User: How does this nanobody sit on its target, a ribosomal-protein-serine acetyltransferase from Bacillales?

Target: MSENAQGNGIITKCIQSLTRYLFDEMKLNRIEIQCAAGNTKSIKVPERLGFTAEGIKKDGQWLHDHYEDIVIYSLLEKDWRKMFGNL

Starting nanobody: QVQLVESGGGLVQAGGSLRLSCAASGSTFSDLNIGWYRQAPGKQRDFLAVIAPFNIIIYADSVKGRFTISRDNAKNTAYLQMNSLKVEDTAVYYCAADSATGPRLHYWGQGTQVTVSS

Predicted complex (target, then binder):
């Protein structure tokens, strides 16, 4: 996000719109978001959108010169629709 | 205007691996959502994965653990690493992109065939 990464609001709206597309058009039952545990901006996005943290994949990704933990978030279509589907 | 070109498809035996590439041109790559989809004969197009800014990654359940999406902003390329391939993974694989502020997928590649033989 080069323009204005105020950035969490813009990314949150992006992921919200993408989530709606995936549930409404691609007809998924469940989606899963993965974020590096140390990236506070990316972690806030699934949290704002009602995803549930399901666990951490310890040392789940090699990043340049060290391993990072990966937080795994999930959301079921039925739970998303109760929260956001009438909007 | 964004143009997308997929490559890396082909014939592979079950249990094998392939790495698909999606080269993008015509826009600031780091601002794009880049996704992978596939369509098998007689089936609807399925979502597989998307990588958004801040490396926020979304996977479909059907490929979790076997497929990994990534991007290299210096090369304007996104990748789909496909491991433990099964005959059921046989399909045309498409990449798609839109800007992070435009939620609909506006740009599609032409697709690359992946065929998994038993």
């Amino acid at each position: 996000m080069s323009e204005n990464a105020q950035g969490n609001g813009i990314i949150t709206k992006c992921i919200q719109s993408l989530t709606r597309y995936l549930f409404d058009e691609m007809k998924l039952n469940r989606i899963e978001i993965q974020c590096a545990a140390g990236n506070t901006k990316s972690i806030k996005v699934p949290e704002r959108l009602g995803f549930t943290a399901e666990g951490i994949k310890k040392d789940g990704q090699w990043l340049h010169d060290h391993y990072e933990d990966i937080v795994i978030y999930s959301l079921l279509e039925k739970d998303w629709r109760k929260m956001f589907g009438n909007l | 205007q964004v143009q997308l070109v997929e490559s890396g498809g082909g014939l592979v035996q079950a249990g094998g691996s392939l790495r698909l590439s999606c080269a993008a041109s015509g826009s600031t790559f780091s601002d794009l959502n880049i996704g992978w989809y596939r369509q098998a004969p007689g089936k609807q197009r399925d979502f597989l994965a998307v990588i958004a800014p801040f490396n926020i990654i979304i996977y479909a359940d059907s490929v979790k653990g076997r497929f990994t999406i990534s991007r290299d902003n210096a090369k304007n390329t996104a990748y789909l690493q496909m491991n433990s391939l099964k005959v059921e993974d046989t399909a045309v694989y498409y990449c798609a992109a839109d800007s992070a502020t435009g939620p609909r997928l506006h740009y599609w590649g032409q697709g690359t065939q992946v065929t998994v033989s038993s």

Model: Numbering each chain sequentially, CDR2 residues Ile57 and Tyr59 form backbone hydrogen bonds with a target strand at Gln34 and Glu32. The binder's Tyr37, Phe47, Ile58 and CDR3 cover a largely hydrophobic helix running from Ile10 to Met26, while its Asp61 forms a salt bridge with target Arg30. All structures and binding changes here are computed, with no measurement to confirm them.

User: What does A52L+F54G do?

Model: Predicted binding is stronger, making this mutant the reference for comparison. Leu52 rests against target Ile15, which alanine only grazed. Gly54 gives up phenylalanine's contacts with target Ile11 and Lys41, but its backbone hydrogen-bonds to Asn39. Either substitution could be responsible.

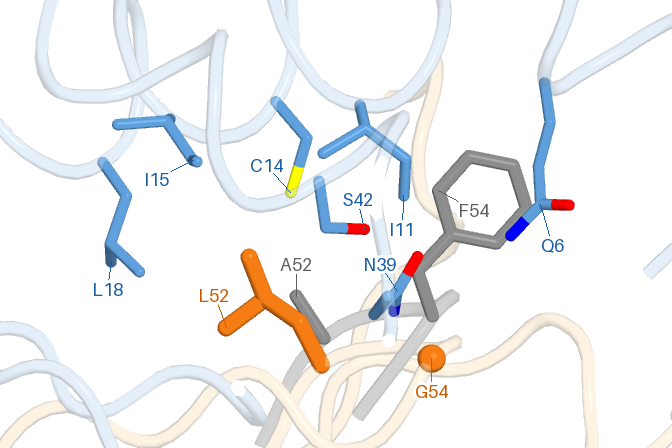
A52L and F54G near target Ile11, Ile15 and Asn39, with old side chains gray, new ones orange and target residues blue. The close-ups each come from a single predicted structure, whose polar contacts are dashed; the text follows the consensus of the predictions, so the two can differ.

User: And T101M+L105I?

Model: The modelled interaction is essentially unchanged, so the reference stays. Thr101 only brushed target Ile10, and methionine finds no lasting contact. Position 105 has none with either side chain.

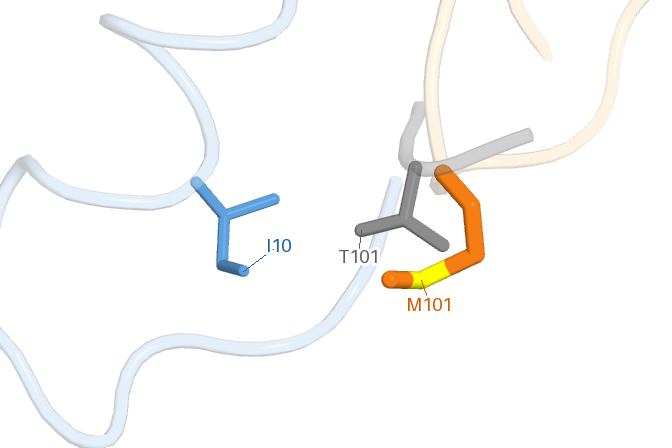
T101M beside target Ile10.

User: What about I58P+A100V?

Model: Predicted binding is much weaker, and no reliable pose emerges. Ile58 lay against target Leu18 and Ile33, while Ala100 skimmed Ile10. Proline may distort the binder strand between its hydrogen-bonding residues 57 and 59, though valine's effect cannot be separated.

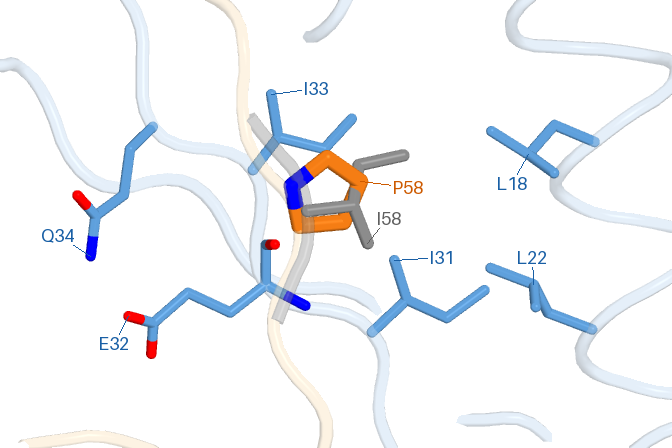
I58P overlaid on the reference pose, near target Leu18 and Ile33.

User: How does I58M+T101L fare?

Model: It is predicted to strengthen binding and becomes the reference. Met58 keeps target Leu18 and Ile33 and adds Ile31, suggesting that a long, flexible chain fits between helix and strand. Leu101 now presses on target Ile10, and binder Ala60 meets target Leu28. Both substitutions may contribute.

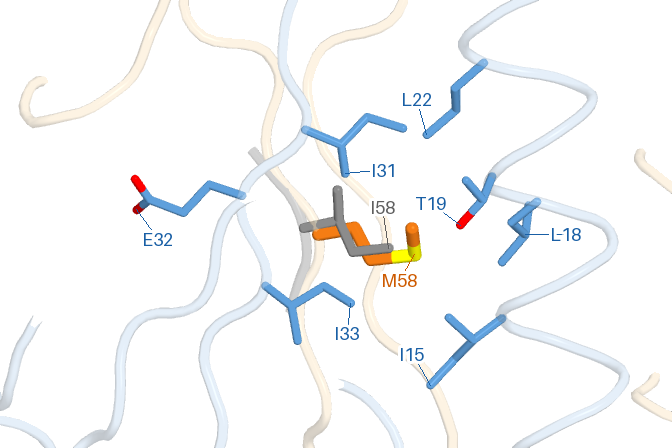
I58M among target Leu18, Ile31 and Ile33.

User: What happens with M58L+R104S?

Model: The modelled interaction gets weaker. Leu58 touches the same target residues as methionine, but Ser104 loses arginine's light contact with target Tyr21, and binder Gly54 loses its hydrogen bond to Asn39. The contacts do not single out either substitution.

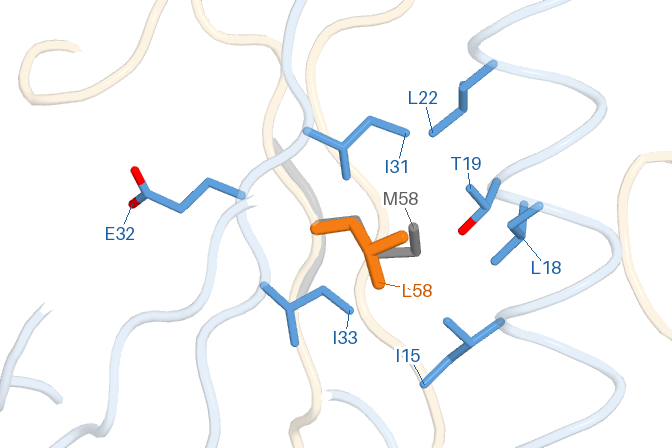
M58L among target Leu18, Ile31 and Ile33.

User: And G54N+I56H+I57V?

Model: This is predicted to weaken binding sharply, and the placement becomes uncertain. In the reference, Gly54 bonds to target Asn39, Ile56 leans on Ser42, and Ile57 pairs with Gln34. Valine could keep that backbone pairing, so the more polar replacements at 54 and 56 seem likelier causes.

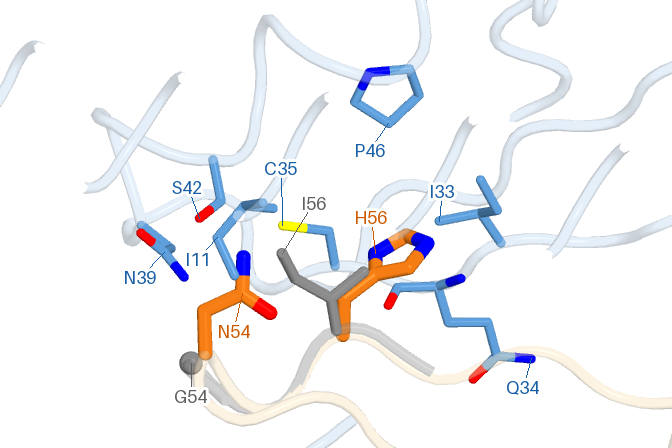
G54N and I56H overlaid on the reference pose, near target Asn39 and Ser42.

User: What about G54A+M58I?

Model: Predicted binding is weaker. Ala54 preserves the backbone bond to target Asn39, but Ile58 no longer reaches Ile31, and binder Leu52 slips off target Ile15. That fits a preference for methionine at 58, although alanine may share the cost.

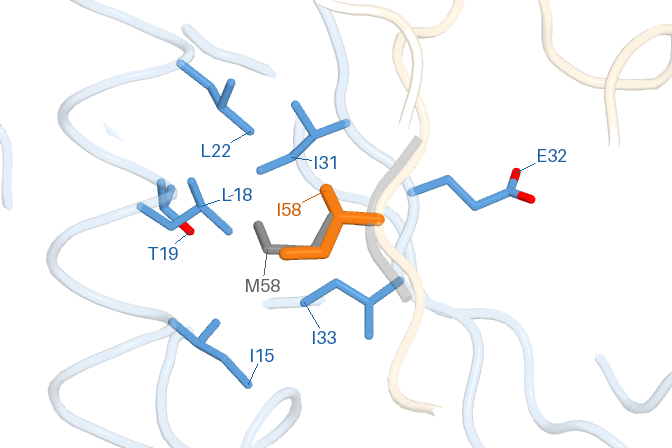
M58I among target Leu18, Ile31 and Ile33.

User: What does L52R+G54F do?

Model: The modelled interaction gets far weaker, with no dependable pose. In the reference, Leu52 nestles among target Cys14, Ile15 and Leu18, where burying arginine's charge would probably be costly. Phe54 replaces the glycine bonded to target Asn39, but the starting design accommodated it, making arginine the stronger suspect.

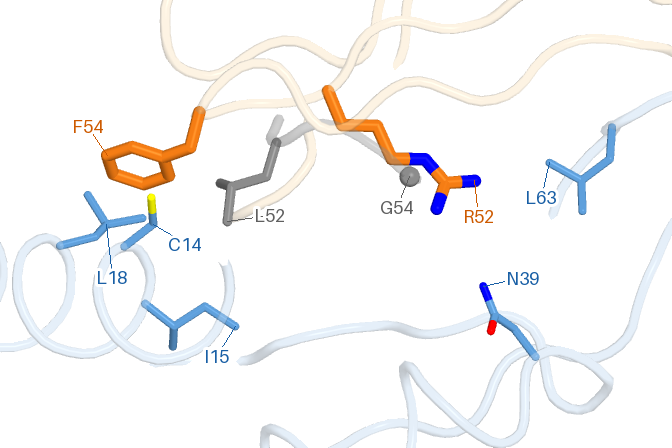
L52R and G54F near target Cys14, Ile15, Leu18 and Asn39.

User: And V50I+L52Y+L105I?

Model: Predicted binding is much weaker. Ile50 makes fuller contact with target Leu18 than valine did, while Tyr52 trades Leu18 for Ile11, and Ile105 remains unengaged. Binder Phe47 and Ala60 both lose target Leu28. Crowding or a poorly placed tyrosine hydroxyl could be responsible, but with other contacts gained, the cause is unclear.

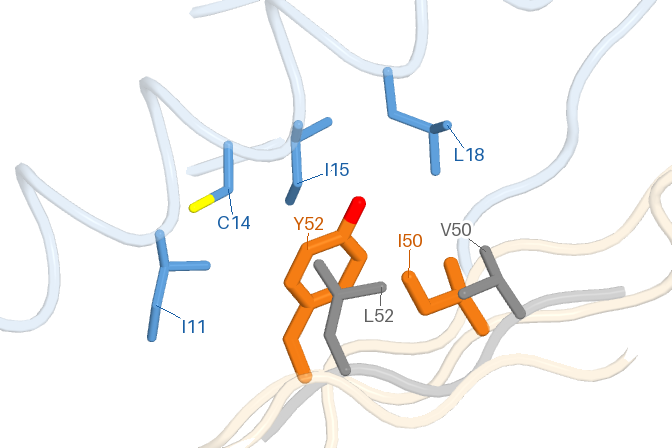
V50I and L52Y near target Ile11, Cys14, Ile15 and Leu18.

User: How about L52F+I57Y+Y59L?

Model: Predicted binding stays about level, and the reference is kept. Phe52 also trades target Leu18 for Ile11, and the Leu28 contacts again disappear, so those shifts alone probably do not explain the previous drop. Tyr57 adds a hydrogen bond to target Gln61, perhaps offsetting losses. Both Tyr57 and Leu59 retain the strand pairing, as suits bonds made by backbone atoms.

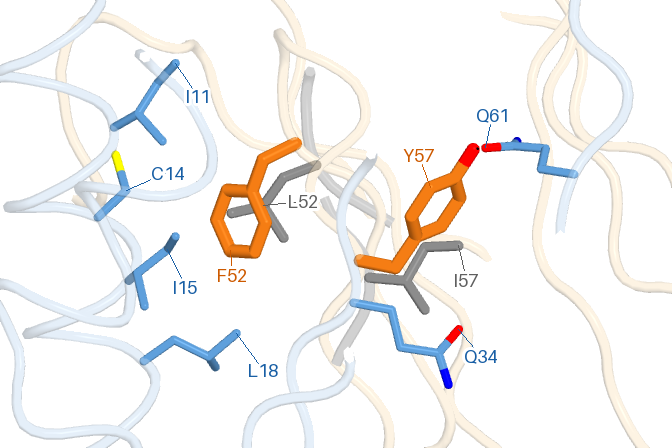
L52F and I57Y near target Ile11, Ile15, Gln34 and Gln61.

User: What happens with P53E+R104T?

Model: The pair is predicted to weaken binding. Glu53, like proline, only grazes target Ile11, and Thr104 loses arginine's slight contact with target Tyr21. Both mutants lacking Arg104 fare worse, hinting that it matters, though losing proline's rigidity could also hurt.

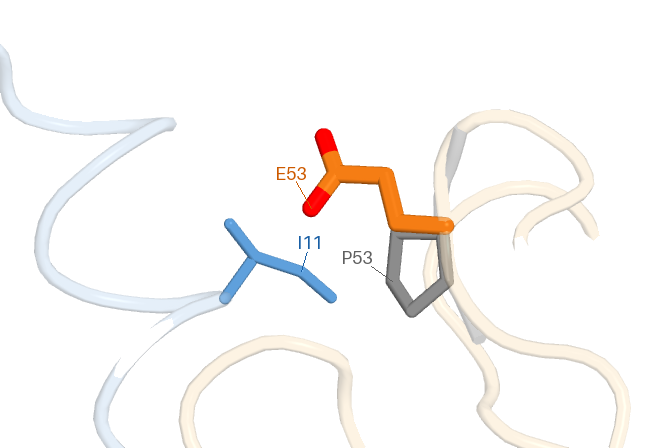
P53E beside target Ile11.

User: And N33L+I56L?

Model: The modelled interaction gets weaker. Binder Leu33 skims target Cys14 and Leu18 just as asparagine did. Leu56 keeps target Ser42 and adds Ile15 and Ile33, but binder Leu52 loses target Leu18. The new contacts may come at the expense of a neighbor's fit.

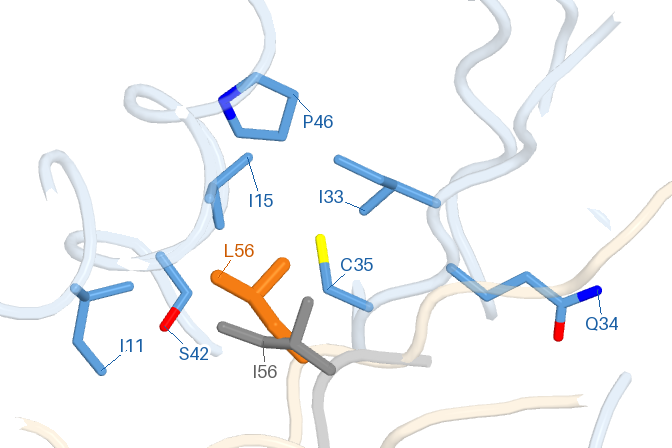
I56L near target Ile15, Ile33 and Ser42.

User: What about P53W+M58R+L105W?

Model: Predicted binding is far weaker, and the model cannot place the binder with confidence. Arginine would bring a charge to where Met58 meets target Leu18, Ile31 and Ile33, a plausible cause. The tryptophans replace residues with little or no target contact, but their bulk could also interfere.

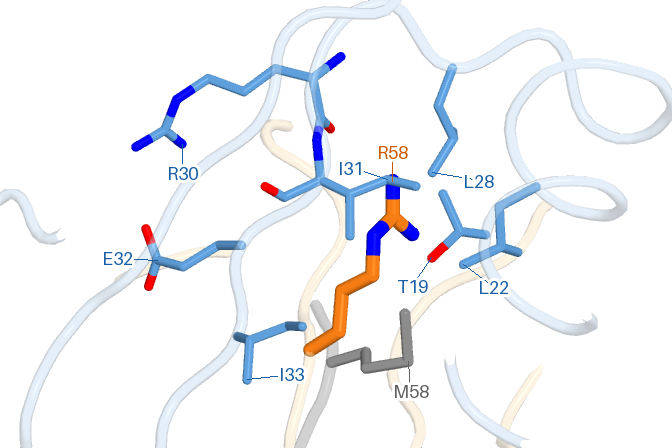
M58R overlaid on the reference pose, near target Leu22, Ile31 and Ile33.

User: How does L52A+N55G+M58I fare?

Model: It is predicted to weaken binding. Ala52 only brushes target Cys14 and Ile15, and Ile58 exchanges Leu18 and Ile31 for Leu22. Position 55 makes little contact either way. Despite gains elsewhere, shorter side chains at 52 and 58 probably leave the hydrophobic surface less well filled.

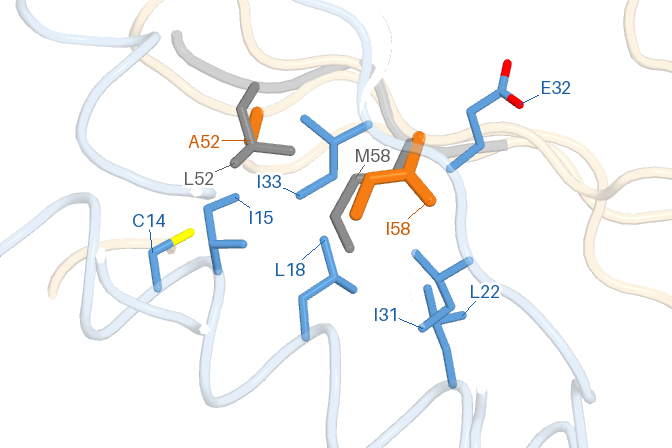
L52A and M58I near target Cys14, Ile15, Leu18 and Ile31.

User: And L52I+L101F?

Model: The modelled interaction hardly changes, so the reference stands. Ile52 holds target Cys14 and Ile15 but not Leu18, while Phe101 lies on Ile10 as leucine did. Both sites appear to tolerate some variation in hydrophobic shape.

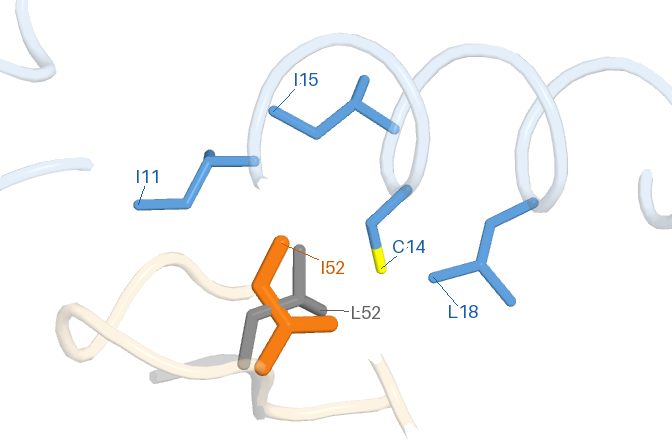
L52I near target Cys14, Ile15 and Leu18.

User: What does G102E+L105P+H106E do?

Model: Predicted binding is stronger, and this mutant becomes the reference. Pro105 settles against target Tyr21, where the previous reference's leucine had no steady contact, and binder Arg104 gains a salt bridge to target Glu25. Neither glutamate engages the target, nor did the residues they replace. Proline may steady CDR3 in a useful shape, but no mutant isolates its effect.

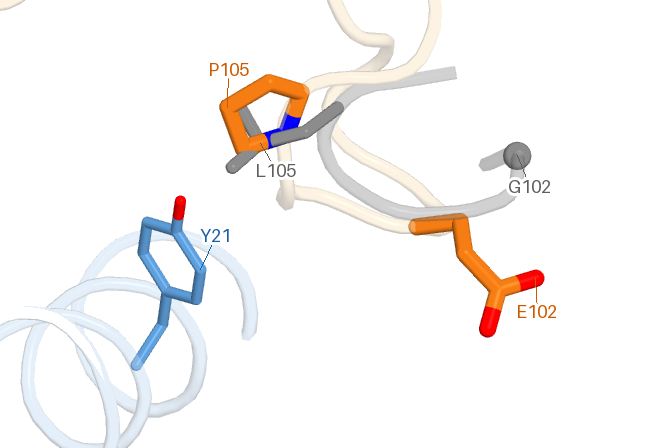
G102E and L105P, with target Tyr21.

User: Which design is best overall?

Model: That last mutant, which carries A52L+F54G+I58M+T101L+G102E+L105P+H106E. Its predicted binding is much stronger than the starting design's, and its interface is modelled with confidence.

Final nanobody: QVQLVESGGGLVQAGGSLRLSCAASGSTFSDLNIGWYRQAPGKQRDFLAVILPGNIIMYADSVKGRFTISRDNAKNTAYLQMNSLKVEDTAVYYCAADSALEPRPEYWGQGTQVTVSS

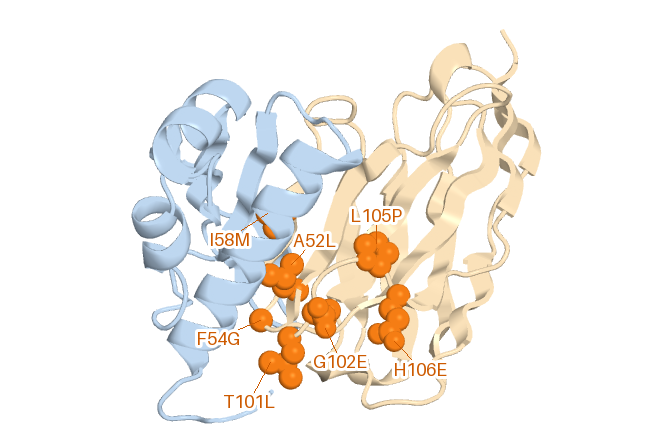
The final complex, with the target pale blue, the binder pale orange and side chains that differ from the start as orange spheres.

User: So what does this target want from a binder?

Model: The predictions favor hydrophobic coverage of the helix beside a backbone-paired strand. That means a medium-sized nonpolar residue such as leucine at binder position 52, against target Cys14, Ile15 and Leu18, and methionine at 58, reaching Leu18, Ile31 and Ile33. Positions 57 and 59 pair with target Gln34 and Glu32 and appear to allow other side chains. The best design keeps a small Gly54 by target Asn39, Ile56 by Ser42, and aromatic Tyr37 and Phe47 over Met26. At the edges, binder Pro105 meets target Tyr21, while Arg104 and Asp61 complement the charges of target Glu25 and Arg30.

The predictions argue against arginine at 52 or 58, proline at 58, tyrosine or alanine at 52, more polar residues at 54 and 56, and losing Arg104. Each warning comes from combined substitutions, so the blame on any single residue remains an inference.